# Fitting a small helical binder to an HNH endonuclease family protein

How does a small protein cover a surface that is oily in some places and polar in others? That was the chemical problem here. The site mixed leucines and aromatic rings with hydroxyl groups and charges, and burying a polar group usually costs energy unless it finds a partner. The target was an HNH endonuclease family protein from Weissella confusa, possibly just one domain of it.

Target sequence: MCLKSFTIKSWQKNQSETMLPNNLQKIHYEHILPENPKSGSEWMKDFPDDTTREHLTKTLGNATLLIGSKNEKLGNKEFSDKREIYKTSSLIENRRLAENKRWTTKEIKKRSVLLAEQFVKLYK

The starting binder, 89 residues long: DEDEEELSEEEREAEKLYLVLLGKIAAERMERRVEKEGASEEIFEMVKIMLILLERLAQGETDSPSEREAAPPFFKFFFSNYFEEGEDQ

Folding the sequences together gives this model.
């Protein structure tokens, strides 16, 4: 593995100025399984263990990007409500999320694998 | 059989940008957590290398064949670490 062939520190500095600033026009990092589900929610029923839930919400398969001020209000809405917003997204990945009927551990782990595979394809 | 819908060039570029931005933001969030909690330097360096590889993908630069061969296992390792139960390190 050629890990030592890269110097990330100077690259990261330049990337923050070129990539993120141009793309910060209301880009929100969305946790599909919310970090703070409401007591009694379907989220809490499907993810009752606090430690497991906290870990899963931070996994890549549970993350997406939302663009625009309307999307920043999703918060801890139920997945069925989030799905209605994802259906109308300009981002195809969000529309694909809306095809799921439920959002449980299975879907999070599946998407994590899918995202990894998509990253691999970008190099080919 | 049925062909899957082929994406236009604009749609392919949008998906690439989405993946790069998502990966970059996720790696930056992991880096910040690793720094705060004192994770190993190996994991910290792998997060940094992930950011370099994502930038090269975004710019369409082609690195040496050895880097292209290293990238797939690196992405798999990064995502496995990022998903590990209960640990941020």
């Amino acid at each position: 593995m050629c890990l030592k062939s890269f110097t990330i520190k100077s690259w990261q500095k330049n990337q923050s100025e070129t990539m993120l600033p141009n793309n910060l026009q209301k880009i929100h990092y969305e946790h599909i399984l919310p970090e703070n589900p409401k007591s009694g929610s379907e989220w809490m029923k499907d993810f009752p263990d606090d430690t497991t839930r906290e870990h899963l919400t931070k996994t890549l398969g549970n993350a997406t990007l939302l663009i625009g001020s309307k999307n920043e209000k999703l918060g801890n809405k139920e997945f069925s409500d989030k799905r209605e917003i994802y259906k109308t997204s300009s981002l195809i990945e969000n529309r694909r999320l809306a095809e799921n009927k439920r959002w449980t551990t299975k879907e999070i782990k599946k998407r994590s694998v899918l995202l990894a595979e998509q990253f691999v394809k970008l190099y080919k | 059989d049925e062909d899957e819908e082929e994406l236009s060039e604009e749609e392919r570029e949008a998906e690439k940008l989405y993946l790069v931005l998502l990966g970059k933001i996720a790696a930056e969030r992991m880096e910040r957590r690793v720094e705060k909690e004192g994770a190993s330097e190996e994991i910290f360096e792998m997060v940094k290398i992930m950011l370099i590889l994502l930038e090269r993908l975004a710019q369409g630069e082609t690195d040496s064949p050895s880097e292209r061969e290293a990238a797939p296992p690196f992405f798999k390792f990064f995502f496995s670490n990022y998903f590990e139960e209960g640990e941020d390190q």

Every structure and every verdict on binding here came from computation, not measurement.

Let's get oriented. In the starting model, the binder's first helix laid Y18 and L22 against the target's strands, with Y18 hydrogen-bonded to target T64 and R111. Binder L19, L57, F75 and F79, drawn from all three helices, gathered around target F119, L122 and Y123. Each mutant was built on the running best and compared with it.

## A26H

For the A26H mutant, predicted affinity for the target rose relative to the starting design. In the first helix, alanine had simply rested against target Y29. Histidine hydrogen-bonded to that tyrosine and also reached target T59 and L60. The pose shifted, and binder L22 lost touch with target L115.

Why might that trade pay? Histidine offers a flat ring for packing and nitrogens for hydrogen bonding, which plausibly suited a spot lined by tyrosine, threonine and leucine. This became the running best.

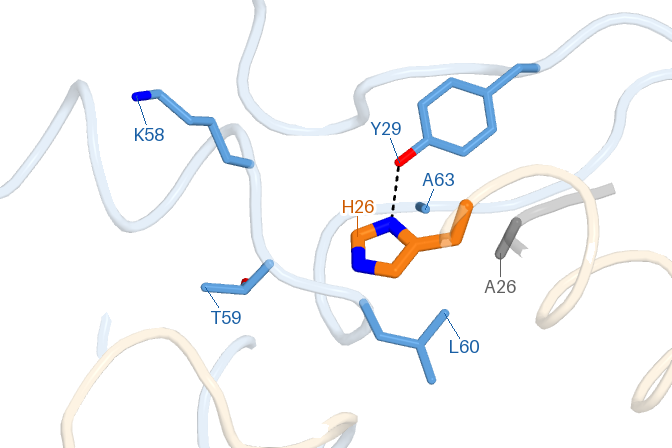
A26H beside target Y29, K58, T59, L60 and A63, with the old side chain in gray, the new one in orange and target residues in blue. Only one of the repeated predictions is pictured each time, with dashes for its possible hydrogen bonds; a bond that most other predictions lack is treated as absent in the text.

## E28P

E28P was a large loss for predicted binding. The glutamate had made no lasting contact with the target, yet with proline the binder could not be placed with confidence. Proline lacks the backbone NH that a helix needs, so it probably disrupted the first helix. The mutation was dropped.

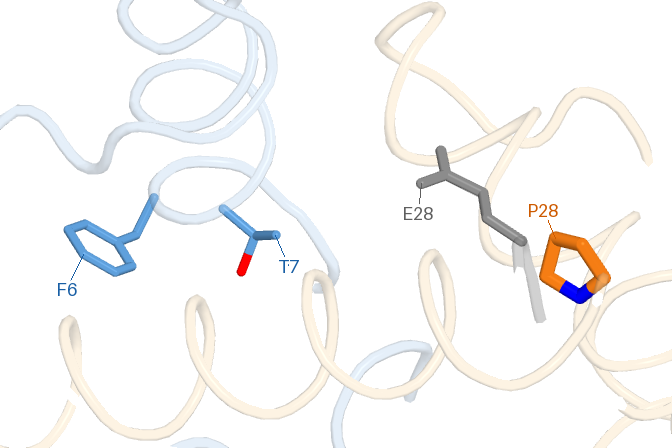
E28P, shown with target F6 and T7.

## E55L

Bottom line on E55L: poorer predicted binding. This second-helix glutamate had no steady partner, and leucine found one in target F6. But the pose moved, and target Y123 lost both its backbone hydrogen bond with binder L53 and its packing against binder T62. The new hydrophobic contact apparently did not cover that cost, and E55 stayed.

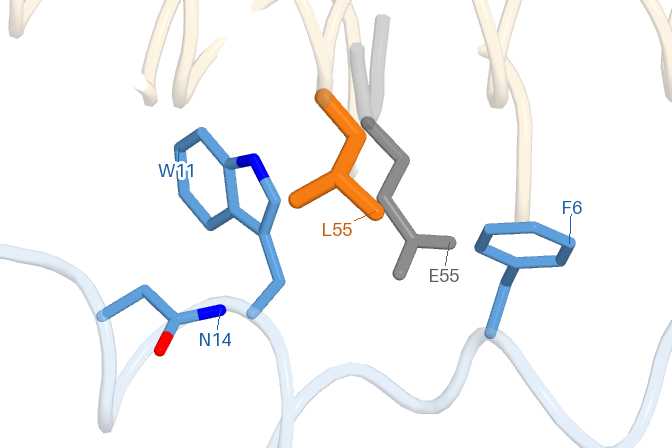
E55L, shown with target F6, W11 and N14.

## L21I, I25M, E67V and R68K

What L21I, I25M, E67V and R68K did together, basically, was boost predicted binding. In the first helix, position 21 kept target I27 and L65 and exchanged W11 for F6. The longer, flexible methionine at 25 kept target Y29 and added E17 and I27. In the third helix, V67 packed against target Y123, which glutamate had only grazed, while position 68 still just brushed target Y123 and K124.

Better nonpolar coverage is a reasonable reading, but the pose also shifted, and no single mutation could take the credit. All four were carried forward.

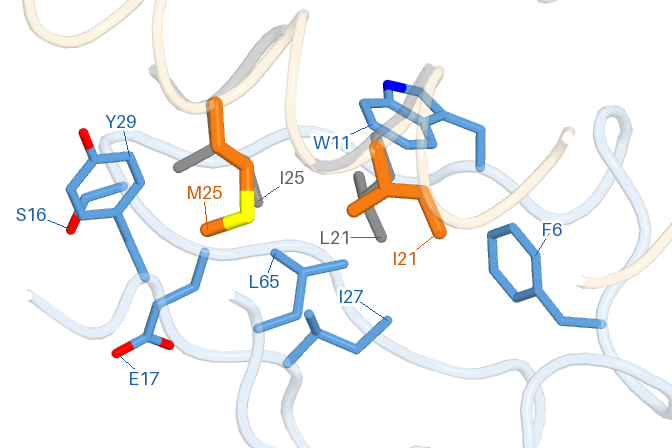
L21I and I25M, shown with target F6, W11, S16, E17, I27, Y29 and L65.

## L17V, R29S, R32G and L54A

With L17V, R29S, R32G and L54A, the modelled interface was likely far worse than that of the running best. No reliable pose emerged. Beforehand, binder R29 had leaned on target Y29 and binder L54 on target F119, while L17 and R32 had hardly met the target. All four replacements were smaller, and valine, serine and glycine are weaker helix formers. Packing or helix stability may have suffered, but the blame could not be assigned, and the set was discarded.

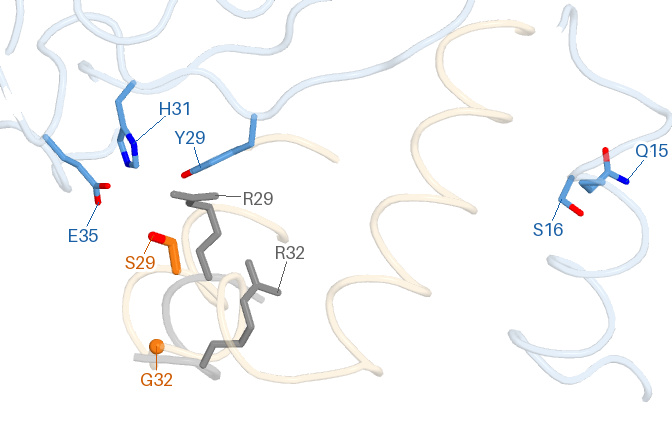
R29S and R32G, shown with target Q15, S16, Y29, H31 and E35.

## E15M

For the E15M mutant, expected affinity fell relative to the running best. This first-helix glutamate had sat near a like charge, target E93, but had also formed a salt bridge with target R96. Methionine gave up both and packed on target E93 and L122.

As the pose shifted, binder K16 and V20 reached target Y123, but binder Y18 lost target L91, and binder L19 and L57 lost target L122. The salt bridge and the original seating seemed worth more than relief from repulsion, so E15 remained.

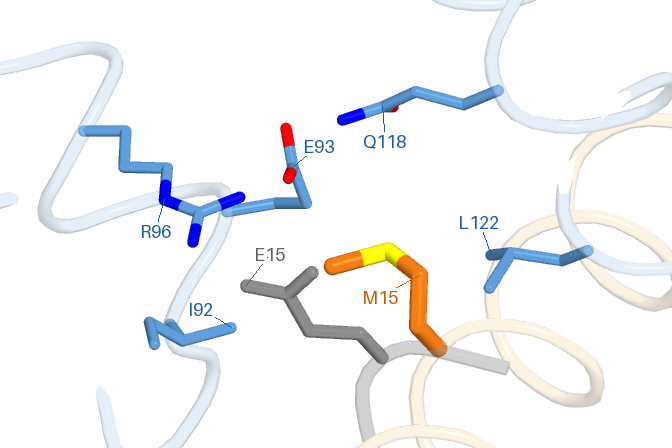
E15M, shown with target I92, E93, R96, Q118 and L122.

## D1S

D1S was about neutral for predicted binding. Neither aspartate nor serine engaged the target from the binder's N-terminal loop, so there was little to gain or lose. The running best stood.

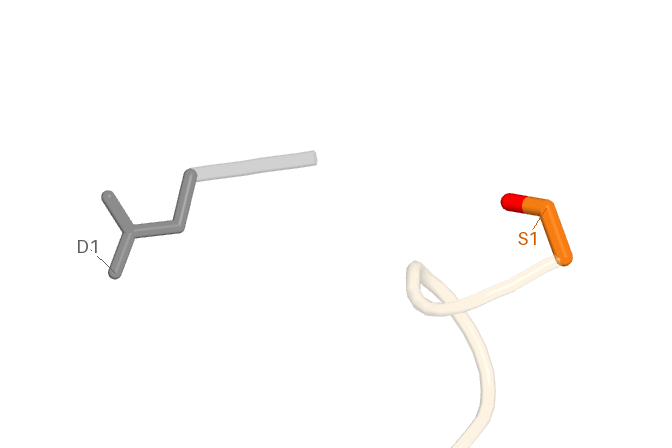
D1S, with the old binder laid onto the new pose and no target residue close enough to draw.

## P72V

Bottom line on P72V: weaker modelled binding. In the third helix, proline had touched both target V120 and Y123. Valine kept only V120, although binder K68 picked up Y123 in the shifted pose. Proline's compact ring may have fitted against the tyrosine in a way that branched valine could not, and it was retained.

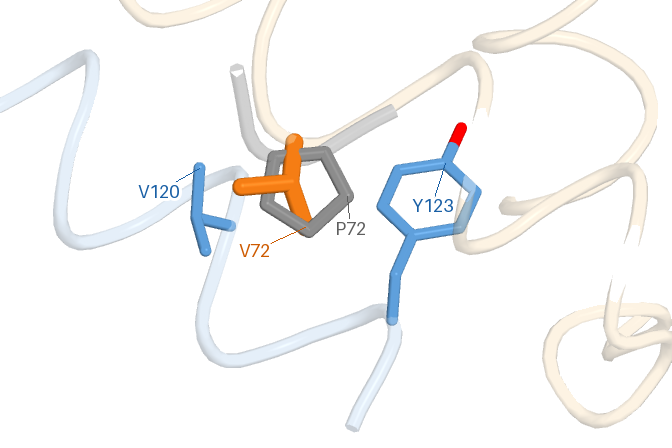
P72V, shown with target V120 and Y123.

## R29H

What R29H did was strengthen predicted binding. At this first-helix position, arginine and histidine both packed against target Y29, and elsewhere binder L54 lost target F119. So the contacts did not explain the gain. Perhaps a compact, mostly neutral ring suited the tyrosine better than a long, charged chain. This mutant became the running best.

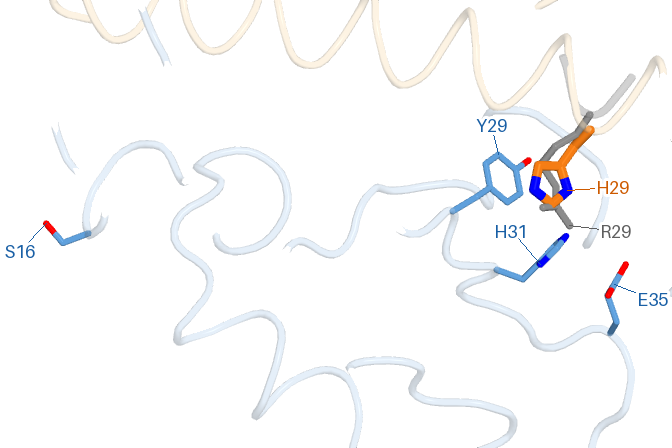
R29H, shown with target S16, Y29, H31 and E35.

## D3Y

With D3Y, the computed interface was likely worse than that of the running best. Neither residue made steady contact with the target from the N-terminal loop. The pose moved, and binder F83 gained packing against target H55, none of which accounted for the decline. D3 stayed.

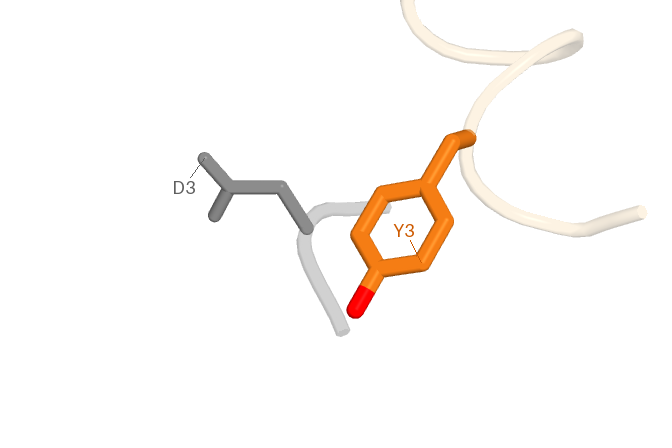
D3Y, with the old binder laid onto the new pose and no target residue near enough to draw.

## F75Y

For the F75Y mutant, predicted affinity fell sharply. Here is the puzzle: tyrosine kept this third-helix position's packing on target F119 and Y123, and even added a hydrogen bond to Y123. Elsewhere, binder E15 gained target I92, while binder I21 lost target I27 and binder S80 lost target V113.

One inference is that a polar group among these aromatic rings cost more in lost water and altered fit than its hydrogen bond returned. The phenylalanine was kept.

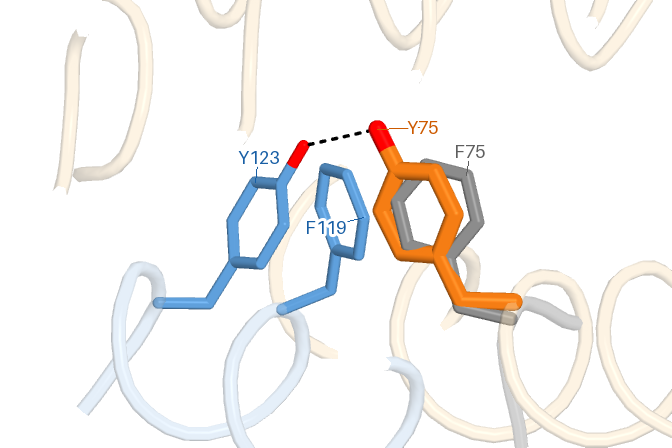
F75Y, shown with target F119 and Y123.

## L7Y, E11V, E37Q and A58L

The combination of L7Y, E11V, E37Q and A58L was a heavy loss for modelled binding. Loop position 7 gave up a faint contact with target R96, and position 11, in the first helix, stopped packing on target I92. Position 37 still only grazed target K58, and the new second-helix leucine just reached target K4.

Binder L54 regained target F119, but binder L57 lost it, and binder I21 and S80 lost target F6 and V113, respectively. The losses were scattered and could not be traced to one mutation. None was kept.

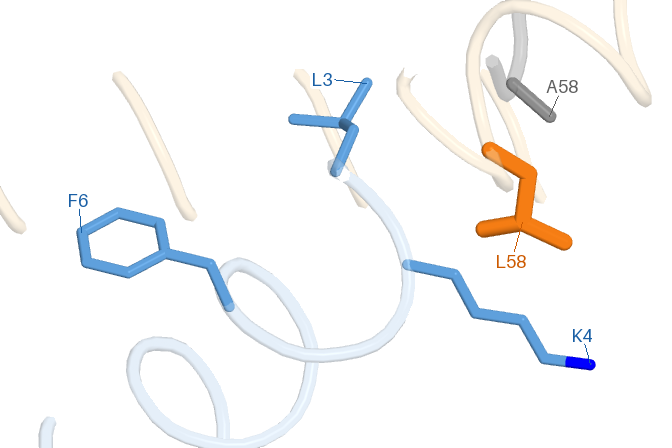
A58L, shown with target L3, K4 and F6.

## E13R, E28D, R33H and F83H

Bottom line on E13R, E28D, R33H and F83H: much poorer predicted binding. In the first helix, positions 13 and 28 stayed clear of the target. H33 escaped the like charge of target K58 but also lost the packing there, and only brushed target E35. In the third helix, F83 had packed on target T59 and made a backbone hydrogen bond to target H55; histidine met target K109 instead.

The shifted pose brought new contacts, including binder H29 with target H31, but binder I21, L57 and P72 lost target F6, F119 and Y123, respectively. Losing the F83 contacts may have mattered, though nothing isolated that effect. The set was left behind.

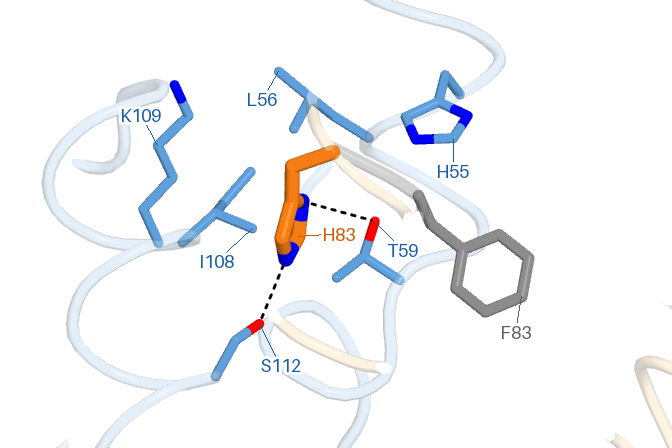
F83H, shown with target H55, L56, T59, I108, K109 and S112.

## L53Q

What L53Q did, basically, was cut predicted binding sharply. This second-helix leucine had only skimmed target Y123, whereas the glutamine mutant made a backbone hydrogen bond to it. The pose shifted, with binder L54 gaining target F119 and binder S80 losing target V113. Those changes hardly explained so large a drop; leucine may have supported the binder's own hydrophobic core. It stayed.

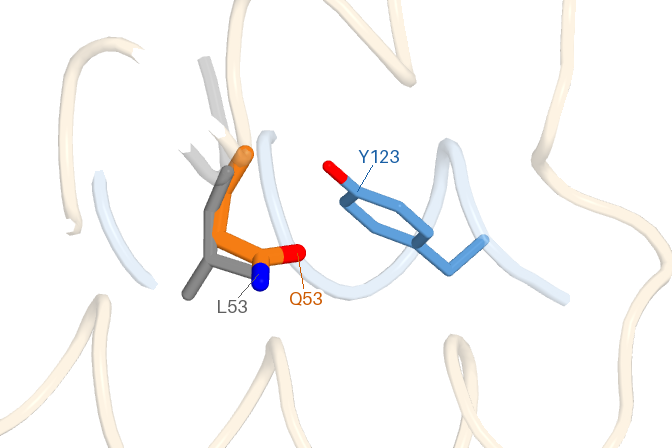
L53Q, shown with target Y123.

## F75H

With F75H, the predicted interface was likely much worse than that of the running best. Like tyrosine, histidine kept the packing on target F119 and Y123 and added a hydrogen bond to Y123. The pose moved, binder L54 replaced L57 on target F119, and binder S80 again lost target V113. A larger and a smaller polar ring had now both fared badly, which pointed to polarity more than size. F75 remained.

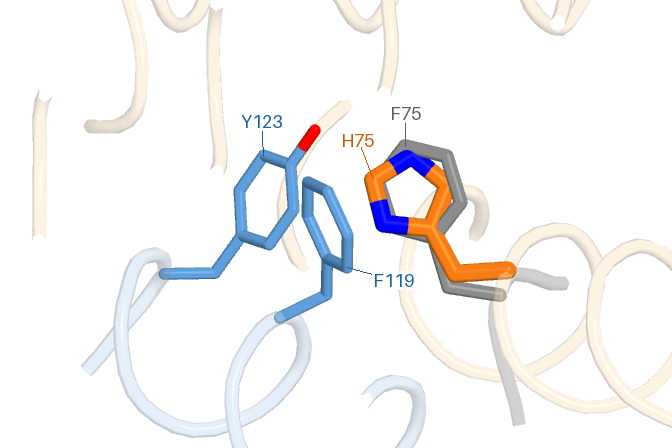
F75H, shown with target F119 and Y123.

## Q59N

For the Q59N mutant, computed affinity declined. Glutamine, in the second helix, had no steady target contact, and asparagine barely reached target I8 and Q12. Binder L53 gained a backbone hydrogen bond to target Y123, and binder L54 again replaced L57 on target F119. Asparagine is the poorer helix former and may have unsettled this segment. It was not adopted.

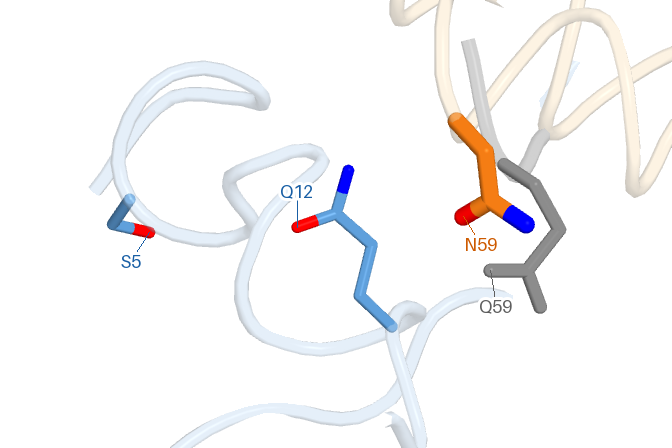
Q59N, shown with target S5 and Q12.

## G60K

G60K was a major loss for expected binding. Neither residue held the target from this loop. In the shifted pose, binder L53 and L54 gained target Y123 and F119, respectively, while binder I21, P72 and S80 lost target F6, Y123 and V113. Glycine can adopt backbone angles that strain other residues, and the turn after the second helix may have needed that freedom. G60 stayed.

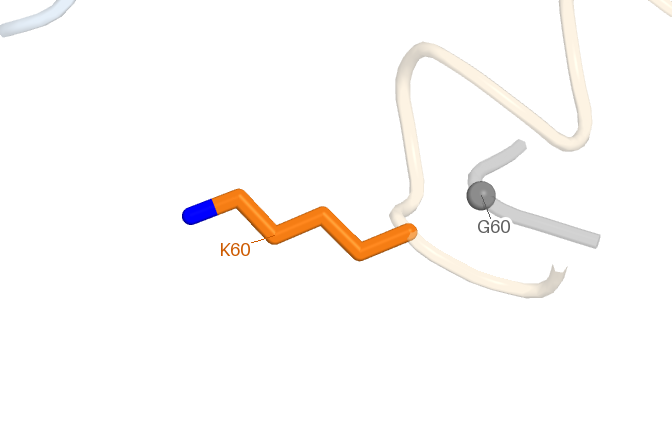
G60K, with no target residue close enough to draw.

## The final design

The overall best was the R29H mutant, which also carried L21I, I25M, A26H, E67V and R68K. Its predicted binding was far better than that of the starting design, and its interface was modelled with confidence.

Final sequence: DEDEEELSEEEREAEKLYLVILGKMHAEHMERRVEKEGASEEIFEMVKIMLILLERLAQGETDSPSVKEAAPPFFKFFFSNYFEEGEDQ

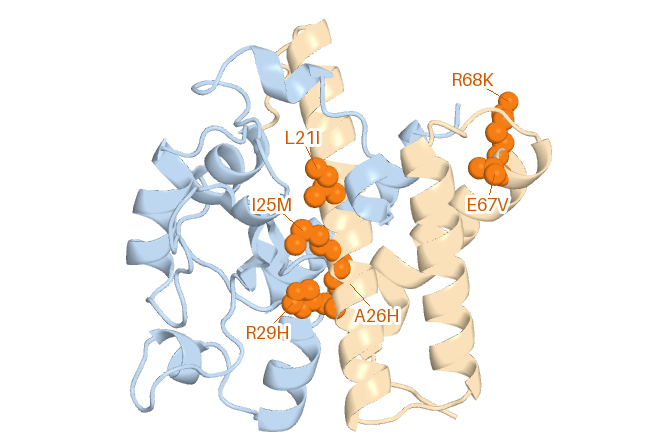
The final complex, with the target in pale blue, the binder in pale orange and the side chains that differ from the start as orange spheres.

## What this target wants from a binder

So what should you take home? Around target Y29, the predictions favored histidines at binder positions 26 and 29, with H26 supplying a hydrogen bond. Nonpolar I21, M25 and V67 were favored as part of a group. Against target F119, V120 and Y123, the models preferred nonpolar rings, F75 and P72, and opposite target R96 they preferred an acidic residue at 15.

Binder Y18, with its hydrogen bonds to target T64 and R111, and hydrophobic L19, L22, L57 and F79 also carried the modelled interface, though they were never varied. F83 held the edge near target H55 and T59.

The predictions argued against polar rings at 75, proline within the first helix, and giving up leucine at 53 or glycine at 60. Above all, they favored keeping the overall fit, since an extra hydrogen bond or hydrophobic contact often came with weaker predicted binding when contacts elsewhere slipped.